The binder covered a surface of a Steitzviridae coat protein formed by several strands and their adjoining loops, where small polar and hydrophobic side chains lay among charged ones.

Target sequence: MALADPQSVTIDGSAISLPRIKSAGNVTTYTSADGAYTFLVRQSATKQRVRTEIRVSQTKIATDPLTALNLSVGDSVYLVVDRPLVGWTAADLKKQVDGLTAWTAASSGANLLKVLQGES

Starting sequence of the 74-residue helical minibinder: SNAAERAVRNFLRAIRQAFAEEIKGLSAEEFEAFMRKYLEEEDGRRLFDMLLARYPGSEEEALAAIVDLYEQQQ

Folding the sequences together gives this model.
Amino acid sequence: MALADPQSVTIDGSAISLPRIKSAGNVTTYTSADGAYTFLVRQSATKQRVRTEIRVSQTKIATDPLTALNLSVGDSVYLVVDRPLVGWTAADLKKQVDGLTAWTAASSGANLLKVLQGES
Amino acid sequence: SNAAERAVRNFLRAIRQAFAEEIKGLSAEEFEAFMRKYLEEEDGRRLFDMLLARYPGSEEEALAAIVDLYEQQQ
Repeated sequence: MALADPQSVTIDGSAISLPRIKSAGNVTTYTSADGAYTFLVRQSATKQRVRTEIRVSQTKIATDPLTALNLSVGDSVYLVVDRPLVGWTAADLKKQVDGLTAWTAASSGANLLKVLQGES
Repeated sequence: SNAAERAVRNFLRAIRQAFAEEIKGLSAEEFEAFMRKYLEEEDGRRLFDMLLARYPGSEEEALAAIVDLYEQQQ
């Protein structure tokens, strides 16, 4: 059963609708109407490992304060579940993901913000 | 119009981000062939129809505008 179309993520209080734009092999990509945001689900494998990637990316134009030139810049925020071929069920993996996401959200994201600011 | 131009620009931006590897190094002619193939797919048709709702010309004129912008950016 495939993920719904469109997807939606809320960033800075705004729900961003992300219609599906590409479904090719092991990658499904969703994009905002203006092309500024991309949401991607990738399933990949090596001989020993399976990886599931869930990624939100953004592009924008920013002015370099040193040169005054406009640059196209982008970022990505993503979660990767990396496992061996055996030993973890999807339910097992969800428990670990739930733990990680709860940690990032705890105390209104205080720990996450500290880490983004360079603390550890 | 400015709205039609923005719609074409936004559409091409989304295509470039989603299909960066598939369109790498393509000529304008090859890119047009890529786009025509994509428009035969469900996702491509749906997204292009969304663009056409904001574009006052024909489907062929909209595609030409996208390809022209692609070539201009190369």

All structures and binding outcomes were computer predictions, and none was measured. Each mutant was made from the best design so far, called the reference, and compared with it.

## Mutant 1: F19I, E22D, Y38F

These swaps replaced Phe19 and Glu22 in binder helix 1 and Tyr38 in helix 2. Their contacts were unknown, because the starting design could not be placed reliably on the target. Predicted binding showed a loss relative to the reference. The mutant's placement was also uncertain, leaving no contacts to explain the result.

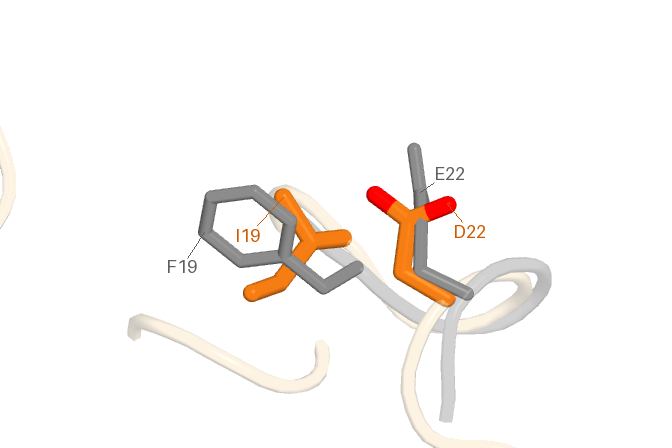
F19I and E22D, with the old binder laid onto the new pose, old side chains gray and new ones orange; target residues, blue in other close-ups, were too distant to draw. In every panel, a dashed line is a polar contact in that particular model; some don't hold up in repeat predictions, and the text doesn't count them.

## Mutant 2: F19N

Phe19, still without defined contacts, became asparagine. The swap made a better predicted binder and was carried forward. Asn19 lay against target Lys22 and hydrogen-bonded to it, an interaction unavailable to a phenyl ring that may have helped settle the binder in place.

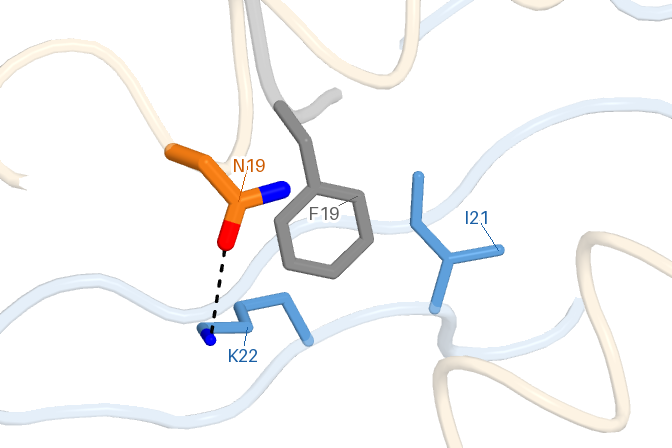
F19N beside target Ile21 and Lys22.

## Mutant 3: R54K

Lysine replaced Arg54 in helix 3, which hydrogen-bonded to the backbone of target Ala33 and rested against Asp34. Calculations indicated that the swap strongly disfavored complex formation. No reliable binding mode remained, suggesting that this target loop needed the reach or hydrogen-bonding geometry of arginine as well as any benefit from its charge.

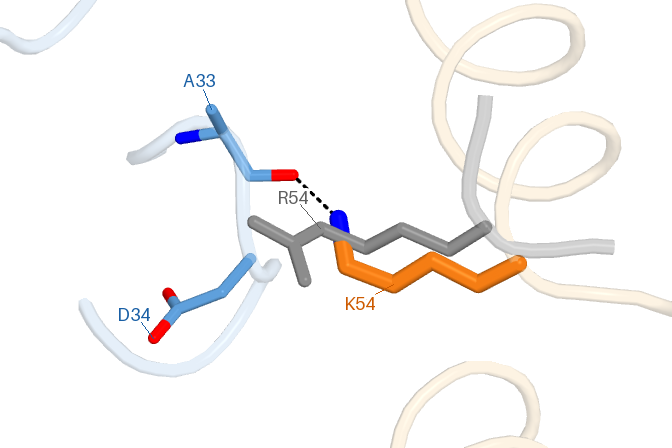
R54K beside target Ala33 and Asp34.

## Mutant 4: R13K

Arg13 in helix 1, which touched target Thr59, became lysine. Against the reference, predicted binding was far worse. The mutant could not be positioned with confidence. Lysine lacks the flat guanidinium group of arginine, which may have provided a packing surface.

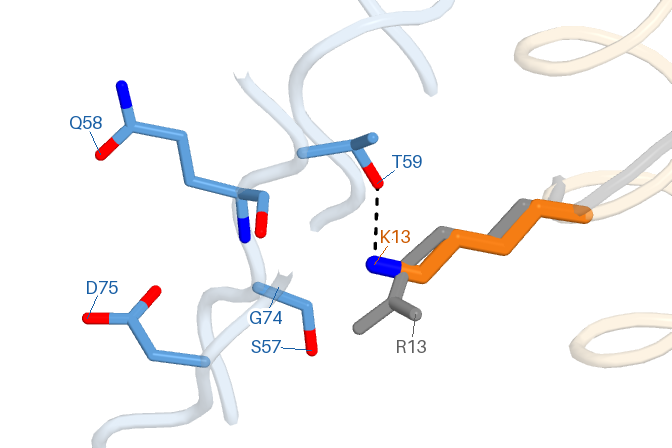
R13K near target Ser57, Gln58 and Thr59.

## Mutant 5: R13F

The same Arg13, lying against target Thr59, was changed to phenylalanine. The result was a gain in predicted binding, and this mutant became the reference. Phe13 covered target Ser57, Gln58 and Thr59. Together with the lysine result, this suggested that a broad, flat group along the strand mattered more than positive charge.

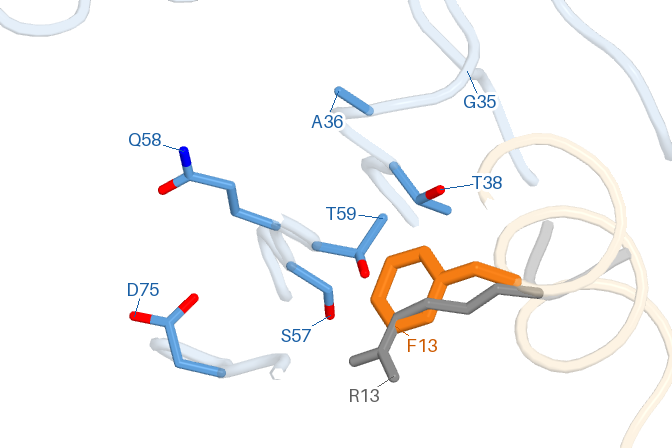
R13F with target residues including Ser57, Gln58 and Thr59.

## Mutant 6: A18L

Leucine replaced Ala18 in helix 1, which nestled against target Ile21, Lys22 and Thr29. Relative to the reference, this made a much poorer predicted binder. No dependable pose emerged, probably because a space that suited a methyl group could not accommodate leucine.

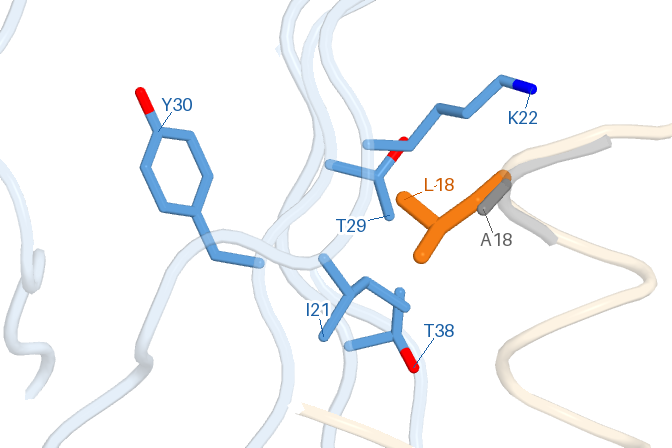
A18L, laid onto the earlier design's pose, near target Ile21, Lys22 and Thr29.

## Mutant 7: F11Q, E42Y, R46Y

Before these swaps, Phe11 in helix 1 contacted target Asp34 and Gly35. In helix 3, Glu42 grazed target Arg20, while Arg46 formed a salt bridge with target Asp5 and hydrogen-bonded to the Arg20 backbone, close to that residue's like charge. In the calculations, the combination strongly disfavored association. The new contacts were unresolved. Losing the salt bridge was a plausible cause, but no swap was isolated.

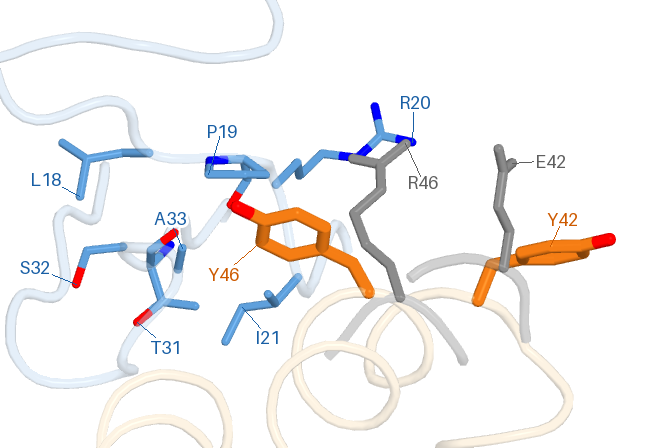
R46Y and E42Y, laid onto the earlier design's pose, near target Pro19, Arg20 and Ile21.

## Mutant 8: F11L, N19Y, R54N

Of the residues replaced, Phe11 and Arg54 engaged the target loop from Ala33 to Gly35, and Asn19 hydrogen-bonded to target Lys22. Modelled binding came out far worse than for the reference, with no trustworthy pose. Given the R54K result, removing the arginine might have sufficed, although the other swaps could have contributed.

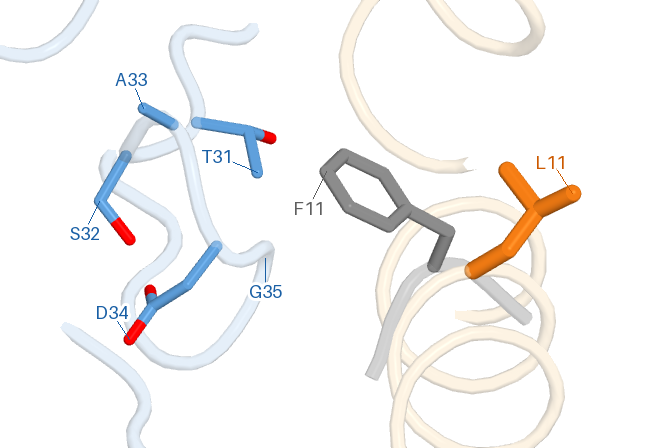
F11L beside target Thr31 through Gly35.

## Mutant 9: Y38N

Tyr38 in helix 2, which hydrogen-bonded to the backbone of target Ile21 and leaned on Lys22, became asparagine. The outcome was a large loss in predicted binding. The binder no longer had a well-defined position, presumably because asparagine, though able to form hydrogen bonds, was too short to reach the same backbone.

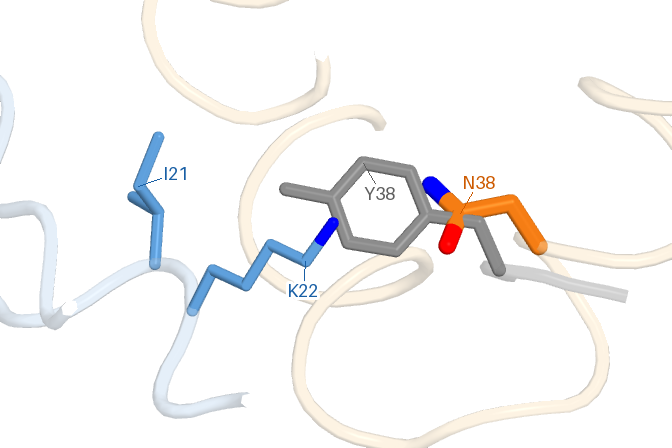
Y38N beside target Ile21 and Lys22.

## Mutant 10: F11Y

A hydroxyl was added to Phe11, whose ring lay on target Asp34 and Gly35. This made a poorer binder in the prediction. Tyr11 kept both contacts and added a hydrogen bond to the backbone of target Ala33, so the contacts did not explain the loss. The cost of stripping water from the hydroxyl was one possibility.

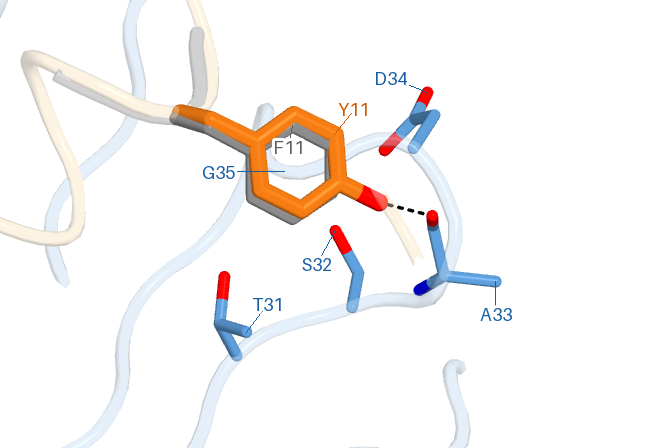
F11Y beside target Ala33, Asp34 and Gly35.

## Mutant 11: N19F, D43Y, L69A

In the reference, Asn19 hydrogen-bonded to target Lys22, and Leu69 in helix 4 had no consistent target contact. Asp43 in helix 3 lay along target Arg20 to Lys22, with a salt bridge to Arg20 and a hydrogen bond to the Ser23 backbone. Calculations indicated that the swaps together favored complex formation, and all three were carried forward.

Tyr43 hydrogen-bonded to target Arg20 and packed from Arg20 through Ser23, while the restored Phe19 rested on Lys22 and Ala69 made no steady contact. Elsewhere, binder Gln17 gained packing against target Ser57, and the backbone of binder Ala18 gained a hydrogen bond to Lys22. Binder Arg46 no longer sat near the charge of Arg20. Packing was lost between binder Ala18 and target Ile21, and between binder Tyr38 and target Lys22. Wider coverage by the tyrosine may have outweighed the lost polar bonds, but no single swap could be credited.

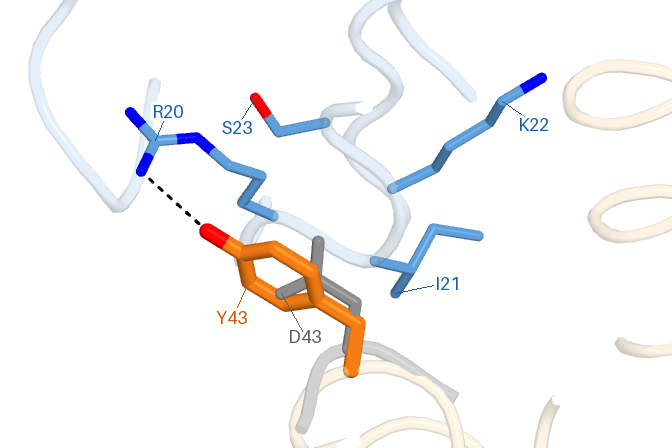
D43Y beside target Arg20, Ile21, Lys22 and Ser23.

## Mutant 12: R46S

Serine replaced Arg46, which paired with target Asp5 and hydrogen-bonded to the Arg20 backbone. Compared with the new reference, computed binding was far worse. The complex became uncertain, probably because a short, neutral side chain could neither form the salt bridge nor span both partners.

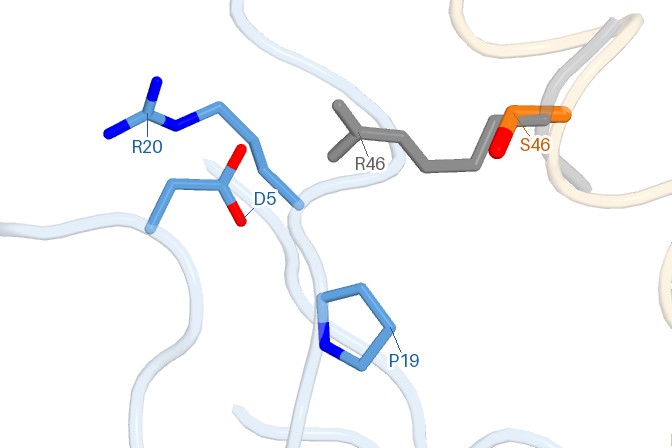
R46S near target Asp5, Pro19 and Arg20.

## Mutant 13: A14H

Ala14 in helix 1, which only brushed target Ile21, Thr31, Gly35 and Thr38, became histidine. Predicted binding showed a large loss, and no credible pose was found. The light contacts of alanine probably marked a confined space with no room for a ring.

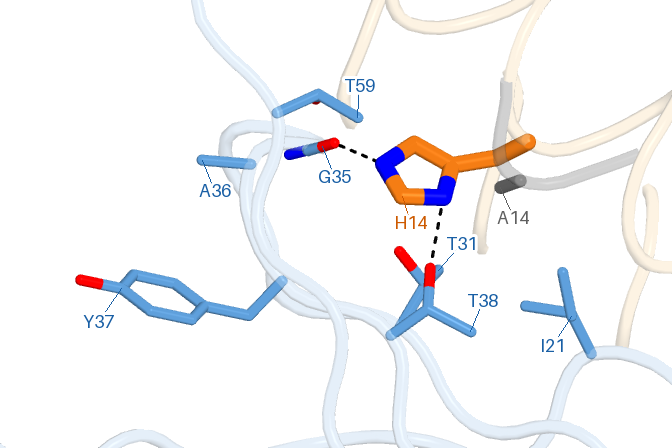
A14H among target Ile21, Thr31, Gly35 and Thr38.

## Mutant 14: F19Y, Y38H, R54F

Phe19 had rested on target Lys22, while Tyr38 and Arg54 had hydrogen-bonded to the target backbone at Ile21 and Ala33, respectively. Swapping all three made a much poorer predicted binder. Its contacts could not be assigned. Disruption of the backbone hydrogen bonds would fit the Y38N and R54K results, though individual contributions remained unknown.

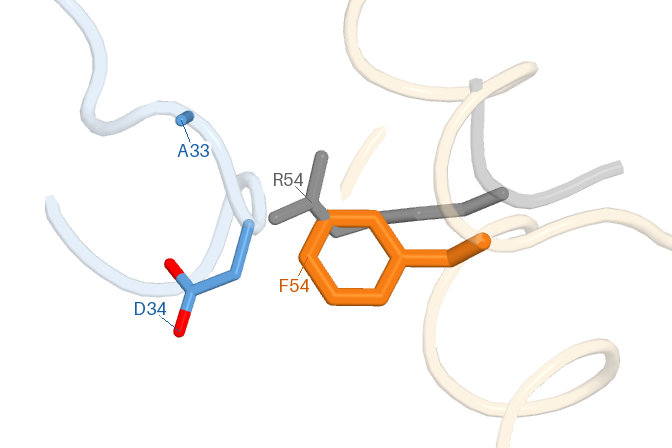
R54F beside target Ala33 and Asp34.

## Mutant 15: Y43F

This swap removed the hydroxyl from Tyr43, which hydrogen-bonded to target Arg20 and covered Arg20 through Ser23. Calculations indicated a roughly neutral effect on complex formation, and the reference kept tyrosine. Phe43 preserved the packing without the hydrogen bond, implying that the ring supplied most of this residue's contribution.

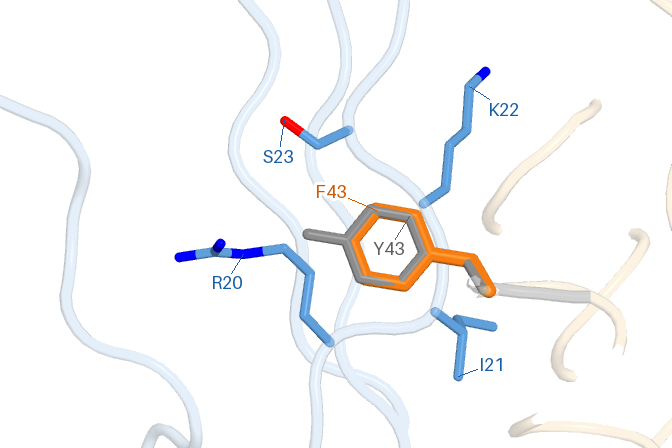
Y43F beside target Arg20 through Ser23.

## Mutant 16: A14V

Valine replaced Ala14, which lightly touched target Ile21, Thr31, Gly35 and Thr38. Against the reference, predicted binding was worse. Val14 packed more fully against Ile21, Thr31 and Gly35, but this may have reflected crowding. The larger loss with histidine likewise suggested a penalty that grew with size.

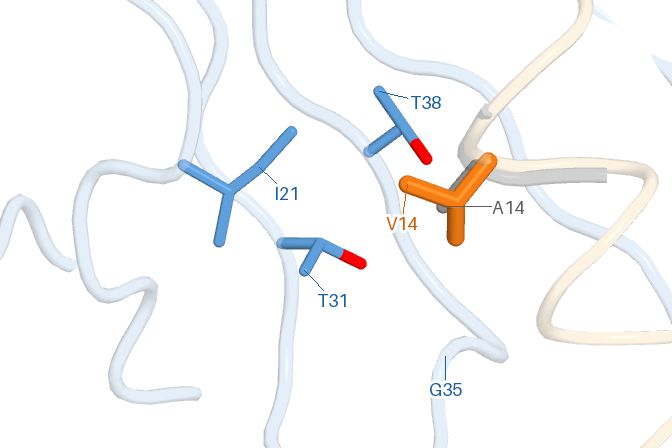
A14V among target Ile21, Thr31, Gly35 and Thr38.

## Mutant 17: Q17D, R46K, R54N

Gln17 in helix 1 had contacted target Thr38 and hydrogen-bonded to Ser57. Binder Arg46 had engaged target Asp5 and Arg20, and Arg54 had engaged target Ala33 and Asp34. Replacing them produced a large loss in computed binding and left the pose undetermined. Each swap shortened a hydrogen-bonding side chain, so lost reach at any of these sites could have been responsible.

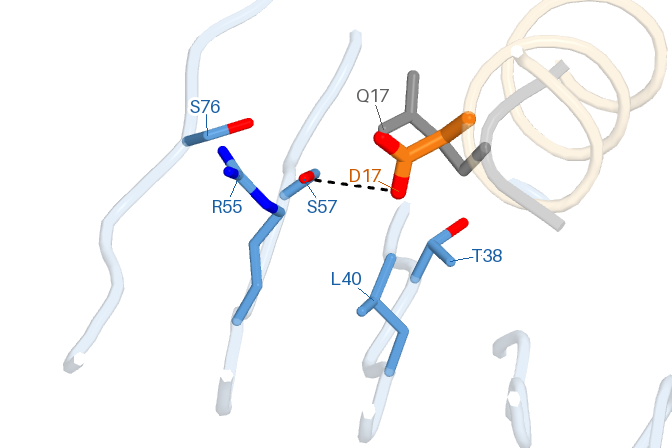
Q17D near target Thr38, Leu40, Arg55 and Ser57.

## Mutant 18: F11Q

Phe11, which covered target Asp34 and Gly35, became glutamine, this time alone. The mutant was a poorer predicted binder than the reference. Gln11 merely skimmed target Ala33, Asp34 and Gly35. Along with F11Y, this suggested that the loop, with its backbone exposed at glycine, preferred a flat, nonpolar ring.

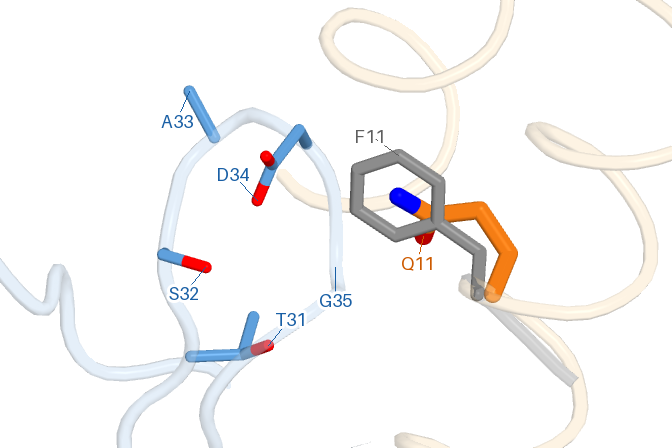
F11Q beside target Ala33, Asp34 and Gly35.

## Mutant 19: L47V

Leu47 in helix 3, which contacted target Ile21, was shortened to valine. The swap was calculated to be about neutral toward complex formation and was not retained. Val47 still reached Ile21, although binder Gln17 lost its packing against target Ser57. Either aliphatic side chain appeared adequate for this hydrophobic contact.

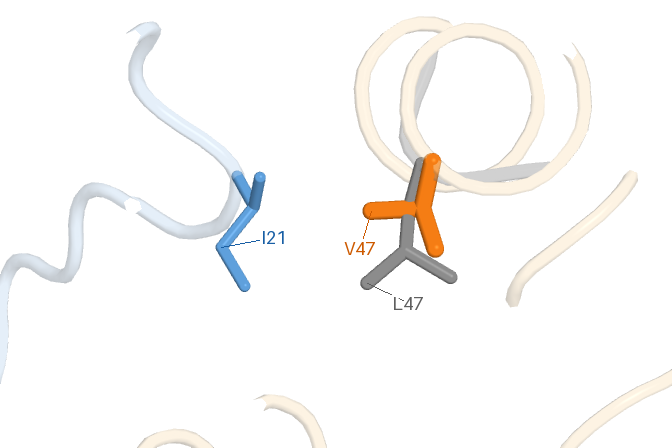
L47V beside target Ile21.

## The final design and the target's preferences

Mutant 11 was the best design overall, with far better predicted binding than the start. It differed from the start by R13F, D43Y and L69A, since position 19 had returned to phenylalanine.

Final sequence: SNAAERAVRNFLFAIRQAFAEEIKGLSAEEFEAFMRKYLEEEYGRRLFDMLLARYPGSEEEALAAIVDAYEQQQ

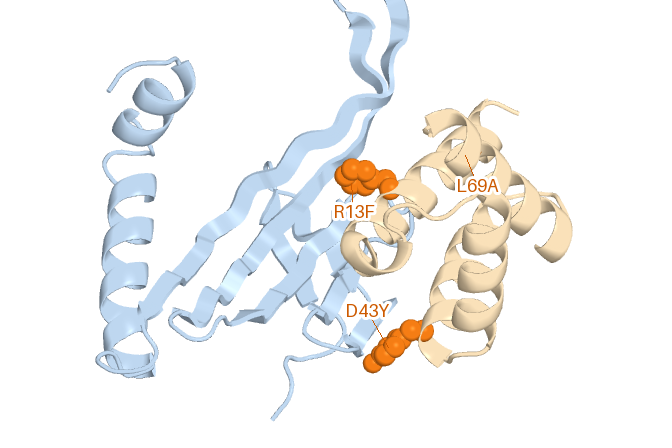
The whole final complex, with the target pale blue, the binder pale orange and side chains that differ from the start shown as orange spheres.

The predictions favored aromatic rings laid over the target's strands and loops: binder Phe11 on Asp34 and Gly35, Phe13 on Ser57 to Thr59, and tyrosine or phenylalanine at position 43 on Arg20 to Ser23. They also favored long side chains that reached the target backbone, namely binder Tyr38 at Ile21, Arg54 at Ala33 and Arg46 at Arg20, the last also pairing with target Asp5. Alanine was preferred at binder positions 14 and 18, where helix 1 ran close to the target, and either leucine or valine served at 47.

Binder position 19 seemed to depend on context, since asparagine helped the starting design but phenylalanine was present in the best. The modelled interface also included hydrogen bonds from binder Asn10 and Gln17, and salt bridges from binder Glu21 and Glu22 to target Arg42 and Lys22, respectively, none of them tested in isolation.

The predictions argued against adding bulk at binder positions 14 or 18, adding polarity at 11, shortening 38 or 46, and treating lysine as a substitute for arginine at 13 or 54.